# Nanobody recognition of a DUF4911 domain-containing protein

The target was a bacterial DUF4911 domain-containing protein.

Target sequence: MREIKARIILLKLPVPKIGLFTALMDGSGRNAVVRTKEKKKDLVYVIATPDTYERTLEVLNYIKRHIPELEILGEVSSEELDIG

Starting nanobody, numbered sequentially along the chain: QVQLVESGGGSVQAGGSLRLSCAASGNTRSLYNMGWFRQGPGKEREGVASIRLSVGLTYYTDSVKGRFTISQDNAKNTIYLQMNSLKPEDTAMYFCAGAKKNEIYALGEDYFDYWGRGTQVTVSS

Folding the sequences together gives this model.
């Protein structure tokens, strides 16, 4: 049985910009799922698959041109992310 | 096995500019990220800037944002650090680093596998 593990990128951006960020992500072909971190509202998870990871990074690089405050904090494990 | 060689360090007065280069050789196809770190006198080594080689995605520590620019020339397996508006606080030994892990590590030192010997940057007031 093959297990496909999510590739999860943790971001920080201003709360007022999250709507724009989500719209830009959605308009780029839906390569990843966007979720805010419940207890840290300026933190956002971008949830990709191994197959969409590199394209997701491409989209994030494009979005940084529109939201220069966007900070990529790193990649996190699925255990850190409580996906329900 | 990747070798990293820095160049371009030197002395400059505050407000000046320097451009560092880091040439990678060996099994460079194994590298996913490269970056610059620095260590000032009596300080711990800190991340300065990094780049995801596949897409050119960059990250900068706050103290250099707007003044430093990391860039790449993939044909030459080389990254650069353009340092403008230099301050005495930028005085440090600057190290090139490379990561073979296929992950994003903004400036996490522990995720970089290969290190250059460093090039000294000295900014006088």
């Amino acid at each position: 049985m093959r297990e496909i593990k999510a590739r999860i990128i943790l971001l920080k951006l201003p709360v007022p910009k999250i709507g724009l960020f989500t719209a830009l992500m959605d308009g780029s072909g839906r390569n990843a799922v966007v979720r805010t971190k419940e207890k840290k509202k300026d933190l956002v998870y971008v949830i990709a698959t191994p197959d969409t990871y590199e394209r997701t990074l491409e989209v994030l690089n494009y979005i940084k041109r529109h939201i220069p405050e966007l900070e990529i904090l790193g990649e996190v494990s699925s255990e850190e992310l409580d996906i329900g | 096995q990747v070798q990293l060689v820095e160049s371009g360090g030197g002395s400059v007065q505050a407000g000046g500019s320097l451009r560092l280069s880091c040439a990678a050789s060996g099994n460079t196809r194994s590298l996913y990220n490269m970056g610059w770190f620095r260590q000032g006198p009596g300080k711990e080594r800190e991340g300065v800037a990094s780049i995801r080689l596949s897409v050119g995605l960059t990250y900068y520590t706050d103290s250099v944002k707007g003044r430093f620019t990391i860039s790449q020339d993939n044909a030459k397996n080389t990254i650069y650090l353009q340092m403008n508006s230099l301050k005495p606080e930028d005085t440090a030994m600057y190290f090139c680093a490379g990561a073979k892990k296929n992950e994003i590590y903004a400036l996490g030192e522990d995720y970089f596998d290969y290190w250059g010997r460093g090039t000294q940057v000295t900014v006088s007031s």

All structures here were modeled, and every effect on binding is a prediction rather than a measurement.

## Trial 1: Y59K

Binder Tyr59, in CDR2, only grazed target Ile72. With lysine in its place, the design ranked about level with the start, which remained the baseline. Lys59 formed a hydrogen bond to the backbone of Ile72, but such a bond may have done little more than replace one to water.

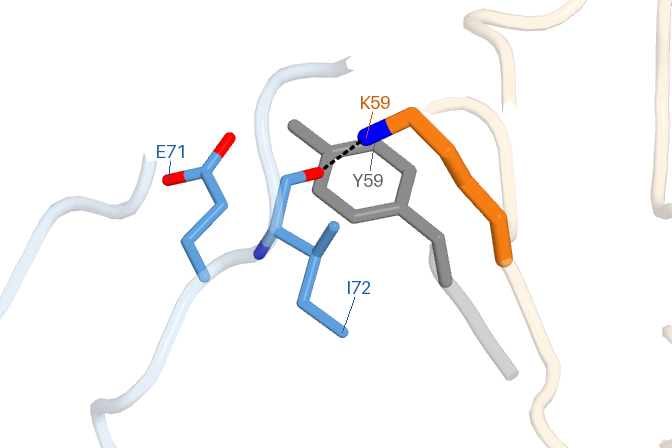
Y59K beside target Glu71 and Ile72, with the old side chain in gray, the new one in orange and target residues in blue. The close-ups each come from a single predicted structure, whose polar contacts are dashed; the text counts only contacts that most of the models share.

## Trial 2: N33D+Y105K

Neither binder Asn33, in CDR1, nor Tyr105, in CDR3, had a lasting contact with the target. Computed binding went down when both became charged, and the pair was dropped. The variant could not be placed reliably on the target, and the original contacts did not explain the loss.

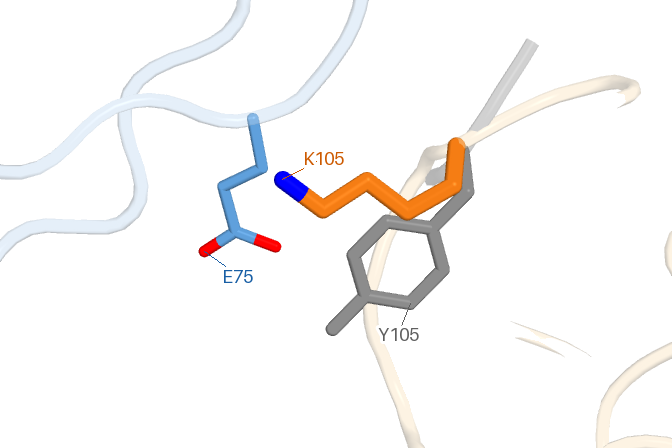
The Y105K change near target Glu75.

## Trial 3: Y32K+I104F

Binder Tyr32, in CDR1, made no consistent contact. Ile104, in CDR3, lay against target Leu57 and used its backbone to hydrogen-bond with target Tyr53 and the backbone of Glu75. The variant ranked lower than the baseline and gave no dependable model of the complex. A phenyl ring may have fitted poorly where branched isoleucine had sat, although Lys32 could also have been responsible.

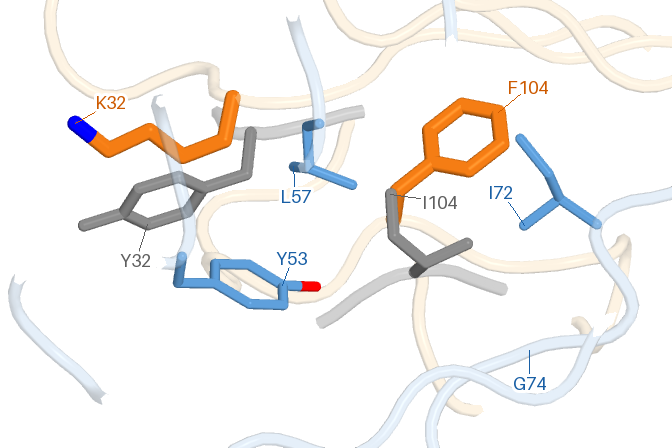
Y32K+I104F, with target Tyr53, Leu57, Ile72 and Gly74.

## Trial 4: R52E+A106Y

In CDR2, binder Arg52 formed a salt bridge with target Glu54 and rested on target Leu57. Ala106, in CDR3, lightly touched target Ile72. Together the changes were computed to be highly unfavorable, and no clear binding arrangement emerged. Glutamate would have turned an attraction to Glu54 into a repulsion, while tyrosine may have crowded the space around position 106.

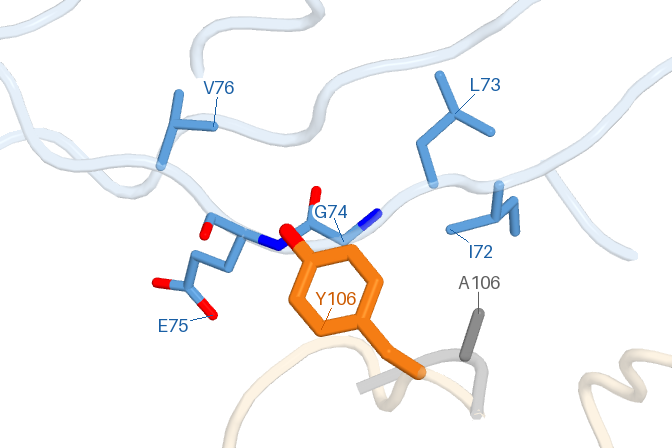
A106Y laid onto the baseline pose, alongside target residues Ile72 to Val76.

## Trial 5: V55H

Binder Val55, in CDR2, nestled against Leu57 and Glu58 on the target helix, and its backbone hydrogen-bonded to target Asn61. Histidine was predicted to diminish binding, so valine stayed. The variant's position on the target was uncertain. A larger, more polar ring was probably a poor substitute for a compact hydrophobic group so close to the helix.

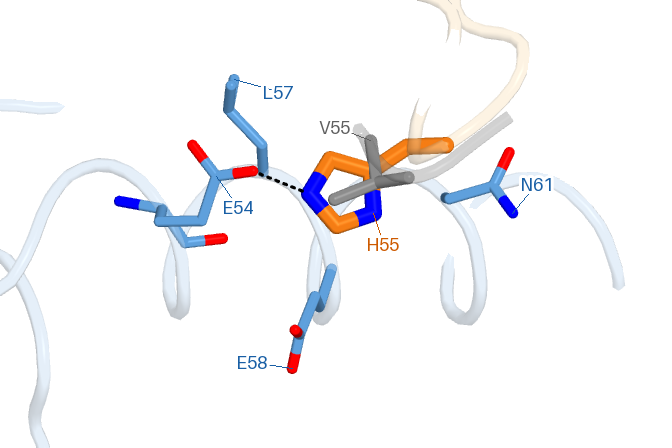
V55H among target Glu54, Leu57, Glu58 and Asn61.

## Trial 6: A106P

Binder Ala106 had only a glancing contact with target Ile72. The proline variant was expected to be a stronger binder and became the baseline. Pro106 just brushed target Leu73, so direct contact offered little explanation. Because proline restricts backbone rotation, it may have held CDR3 in a shape suited to the target strand.

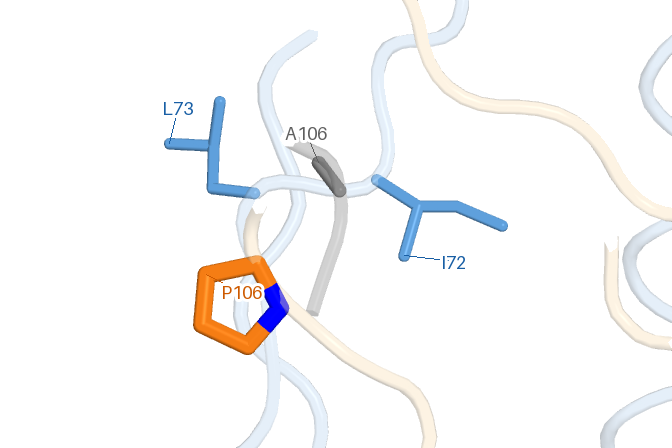
A106P next to target Ile72 and Leu73.

## Trial 7: Y59T

The ring of binder Tyr59 scarcely reached target Ile72. Computed binding went up with threonine, and the change joined A106P in the baseline. Thr59 had no persistent target contact, but binder Leu57 gained packing against target Lys64, as did binder Tyr105 against target Glu75. Removing a bulky, little-used ring may have let the loops settle more closely.

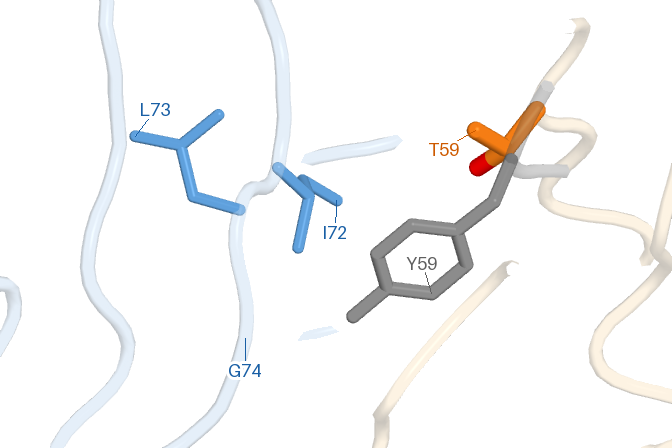
Y59T, with target Ile72, Leu73 and Gly74.

## Trial 8: R52L+L57N

Binder Arg52 paired with target Glu54 and leaned on target Leu57, while the binder's own Leu57, in CDR2, lay among target Asn61, Lys64 and Ile72. The double change ranked far lower, with no trustworthy placement of the nanobody. Leucine could not supply the salt bridge, and asparagine offered less nonpolar surface for packing. Either loss could have accounted for the result.

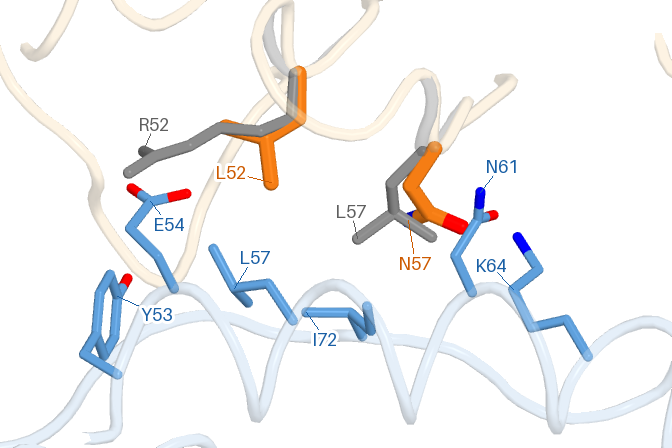
R52L+L57N laid onto the baseline pose, with target Tyr53, Glu54, Leu57, Asn61, Lys64 and Ile72.

## Trial 9: S54G+T58N

Within CDR2, binder Ser54 hydrogen-bonded to target Glu54, and the backbone of Thr58 to target Lys64. Computed binding went down sharply, and the baseline was kept. No reliable complex was obtained. Glycine removed the hydroxyl that engaged Glu54 and may have loosened the loop, though asparagine at position 58 could also have disturbed its shape.

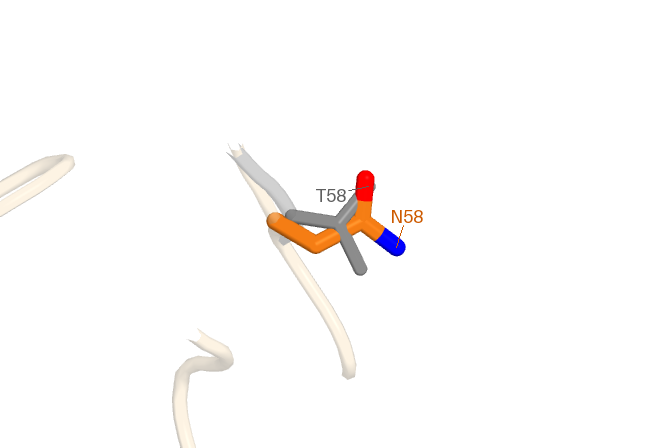
T58N laid onto the baseline pose, with no target residue near enough to draw.

## Trial 10: Y105K

By this stage, binder Tyr105 lay against target Glu75 and hydrogen-bonded to its backbone. Lysine, now tested alone, was computed to be unfavorable and was not retained. It only skimmed target Gly74 and Glu75. Binder Asn102 also lost its hydrogen bond to target Arg7, and binder Ile104 its packing against target Ile72. The ring apparently supported CDR3 in a way that a flexible chain could not, even one opposite in charge to Glu75.

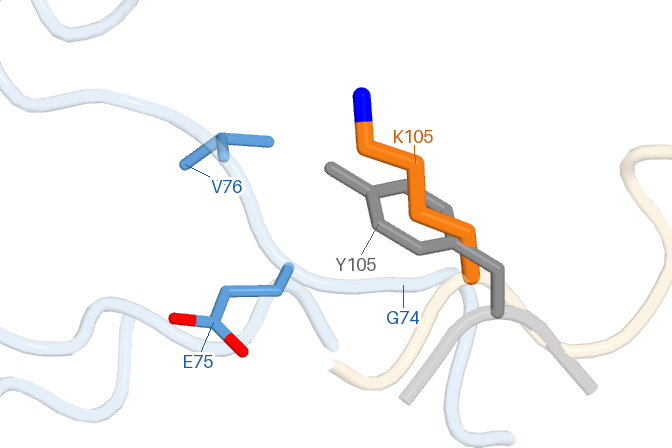
Y105K beside target Gly74, Glu75 and Val76.

## Trial 11: G56H+Y105H

Binder Gly56, in CDR2, made marginal contact with target Asn61, and Tyr105 had its packing and hydrogen bond at target Glu75. The two histidines were predicted to boost binding, and both entered the baseline. His56 still only grazed Asn61, while His105 kept the packing without the hydrogen bond. Binder Asn102 now bonded to target Arg7 through its backbone. A flat ring may have been sufficient at position 105, but the contacts did not show which change produced the gain.

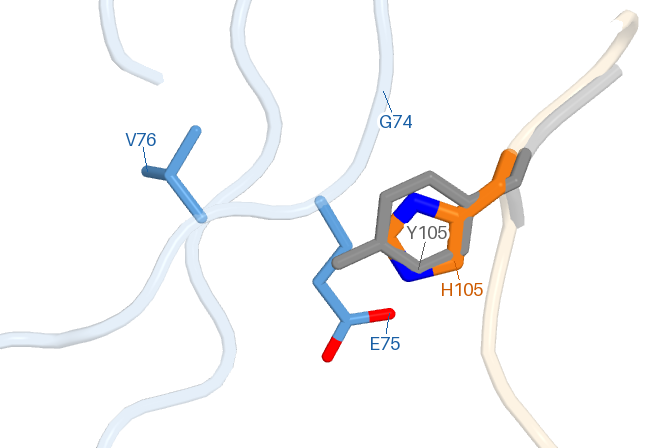
Y105H beside target Gly74, Glu75 and Val76.

## Trial 12: R52Y

Binder Arg52 supplied the salt bridge to target Glu54 and packing against target Leu57. The tyrosine variant was expected to be a much weaker binder. It docked differently, with Tyr52 just reaching target Ile72. This single change suggested that the arginine helped fix the nanobody's orientation through a charge pair that a neutral ring could not replace.

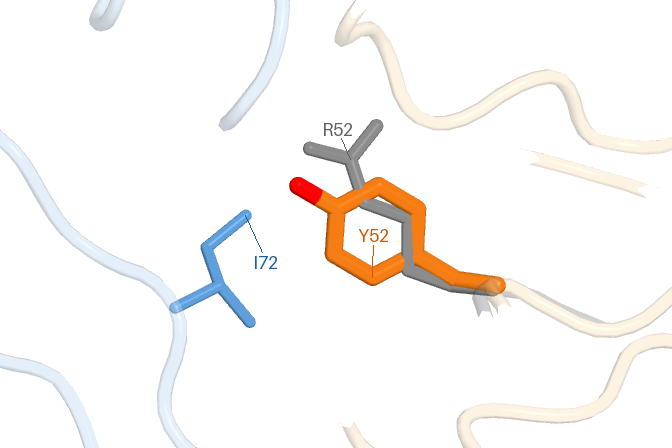
R52Y near target Ile72, with the baseline binder laid onto the variant's pose.

## Trial 13: L57S+T58H

Binder Leu57 sat against target Leu57, Asn61 and Ile72, and the backbone of binder Thr58 bonded to target Lys64. The pair was predicted to diminish binding greatly, and the modeled complex was too uncertain to interpret. Serine was probably too small and polar to fill the space between helix and strand, although the effect of His58 was not separated.

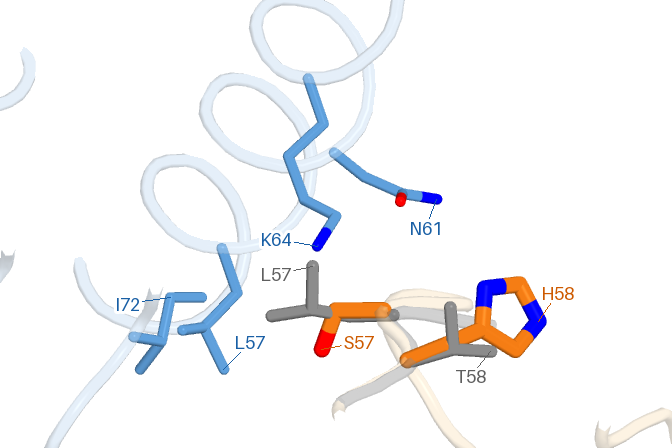
L57S+T58H laid onto the baseline pose, with target Leu57, Asn61, Lys64 and Ile72.

## Trial 14: H56G+T59E

Binder His56 and Thr59 made only faint contacts, with target Asn61 and Ile72 respectively. With glycine restored and glutamate introduced, the design ranked higher and became the baseline.

Gly56 still grazed Asn61. Glu59 formed a salt bridge with target Lys64, packed against Glu71 and Ile72, and hydrogen-bonded to the Ile72 backbone. Elsewhere, the backbone bonds from binder Thr58 to target Lys64 and from binder Asn102 to target Arg7 disappeared, and binder Glu103 came near the like charge of target Glu75. The contacts of Glu59 plausibly outweighed these costs, though that change was not tested alone.

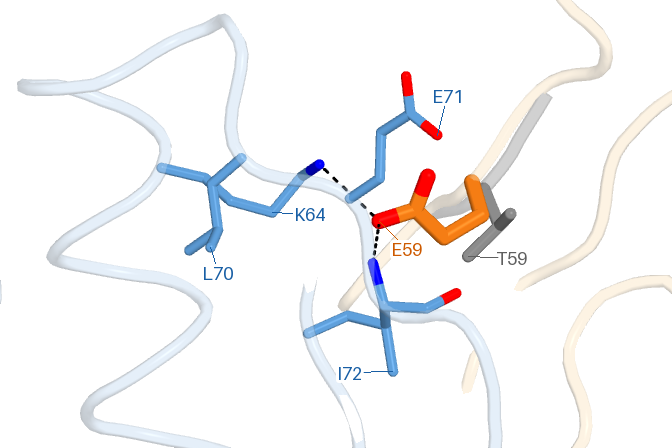
T59E among target Lys64, Leu70, Glu71 and Ile72.

## Trial 15: S54R+E103N

Binder Ser54 hydrogen-bonded to target Glu54, while Glu103, in CDR3, rested against target Glu75 despite their shared charge. The changes were computed to be strongly unfavorable, leaving no well-defined complex. Both looked electrostatically reasonable, but arginine may have been too long for the serine site, or asparagine may have given up useful packing.

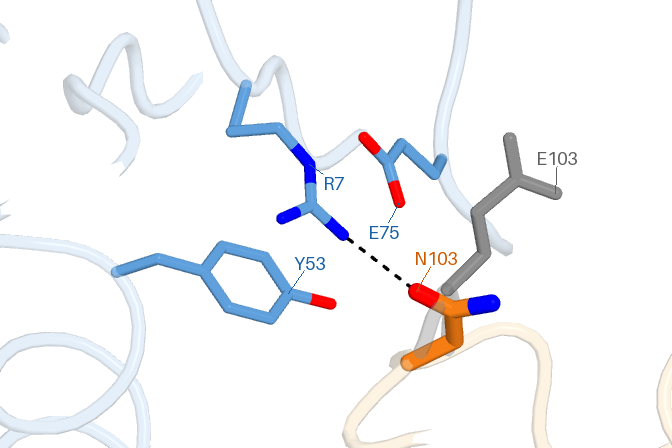
E103N, with target Arg7, Tyr53 and Glu75.

## Trial 16: S54K+I104T

Binder Ser54 engaged target Glu54. Ile104 packed against target Leu57 and Ile72 and made backbone hydrogen bonds with Tyr53 and Glu75. The variant ranked far below the baseline and could not be positioned with confidence. Lysine may have failed to reproduce serine's short-range bond, and threonine would have reduced the hydrophobic surface at position 104.

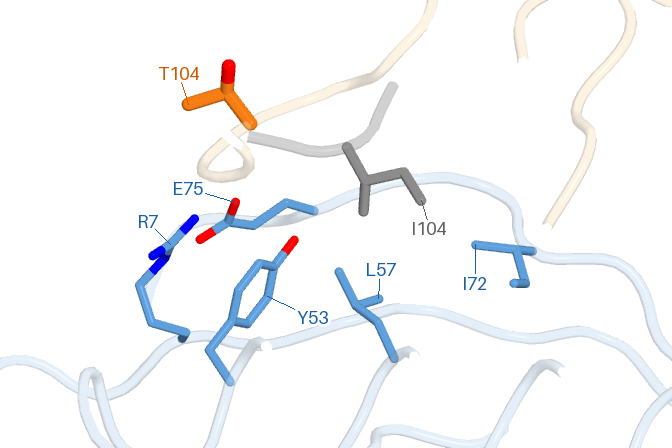
I104T, with target Arg7, Tyr53, Leu57, Ile72 and Glu75.

## Trial 17: G56D+L57D

Binder Gly56 lay just within reach of target Asn61, and binder Leu57 fitted against target Asn61, Lys64 and Ile72. With two aspartates, computed binding went down steeply, and no convincing pose was found. Burying a carboxylate in place of leucine was probably costly even near Lys64, and replacing the adjacent glycine with a second negative charge may have added repulsion.

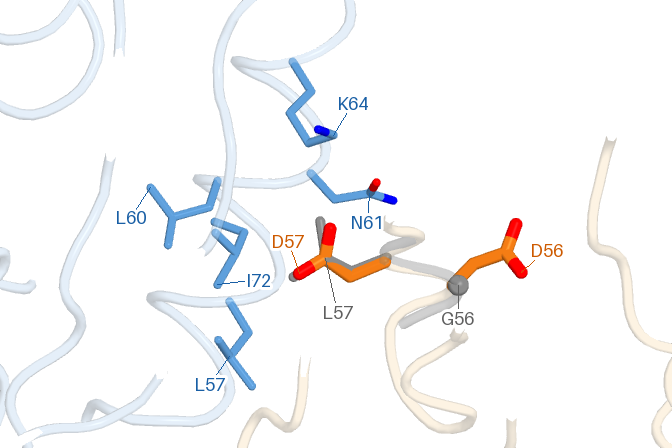
G56D+L57D laid onto the baseline pose, with target Leu57, Leu60, Asn61, Lys64 and Ile72.

## Trial 18: H105R

The ring of binder His105 rested on target Glu75. The arginine variant was expected to be a far weaker binder and was set aside. Arg105 hydrogen-bonded to the Glu75 backbone, and binder Asn102 regained its backbone bond to target Arg7. However, the packing at position 105 was gone, as was that of binder Leu57 against target Lys64. As with lysine, a flexible cation seemed a poor replacement for a ring, although the contacts did not fully explain so large a loss.

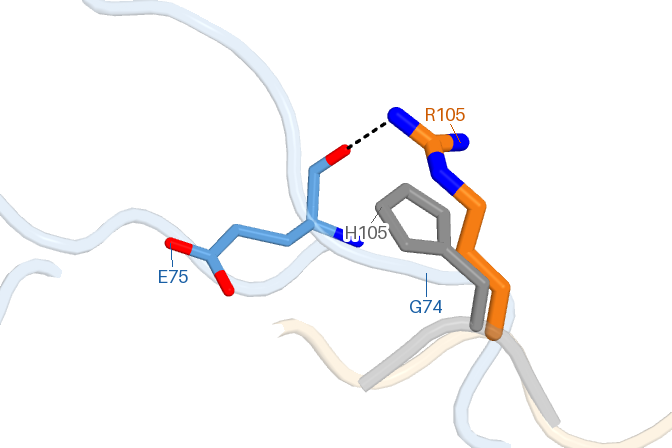
H105R beside target Gly74 and Glu75.

## The final design and the target's preferences

The best design came from trial 14 and differed from the start by Y59E+Y105H+A106P. It ranked far higher than the starting nanobody, and its interface was predicted with confidence.

Final sequence: QVQLVESGGGSVQAGGSLRLSCAASGNTRSLYNMGWFRQGPGKEREGVASIRLSVGLTEYTDSVKGRFTISQDNAKNTIYLQMNSLKPEDTAMYFCAGAKKNEIHPLGEDYFDYWGRGTQVTVSS

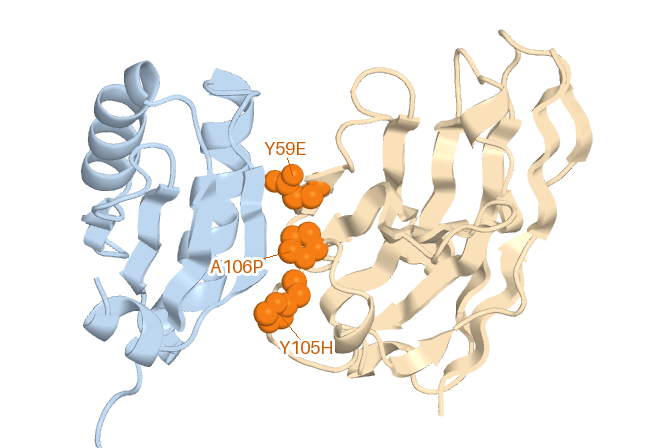
The final complex, with the target in pale blue, the binder in pale orange and side chains that differ from the start as orange spheres.

The predictions favored a binder that spanned the target's helix and neighboring strand. Hydrophobic side chains occupied the center: binder Val55 against target Leu57 and Glu58, binder Leu57 against Asn61, Lys64 and Ile72, and binder Ile104 against target Leu57 and Ile72. The Ile104 backbone added hydrogen bonds to target Tyr53 and Glu75.

Around this center, the models favored well-placed polar partners, with binder Arg52 and the small Ser54 meeting target Glu54, and binder Glu59 meeting target Lys64. Framework Lys65 also paired with target Glu71. In CDR3, they preferred a ring at position 105 and proline at 106, which packed against target Ile72 in the final model. Like charges persisted between binder Asp62 and target Glu71 and between binder Glu103 and target Glu75, with no evidence that removing them would help.

The predictions argued most directly against tyrosine in place of Arg52, histidine at 55, and lysine or arginine at 105. Paired changes also cautioned against other replacements of Arg52, polar residues at binder position 57, and substitutions for Ser54 or Ile104. Opposite charge alone was a poor guide, appearing to help only where the side chain also fitted and the surrounding packing survived.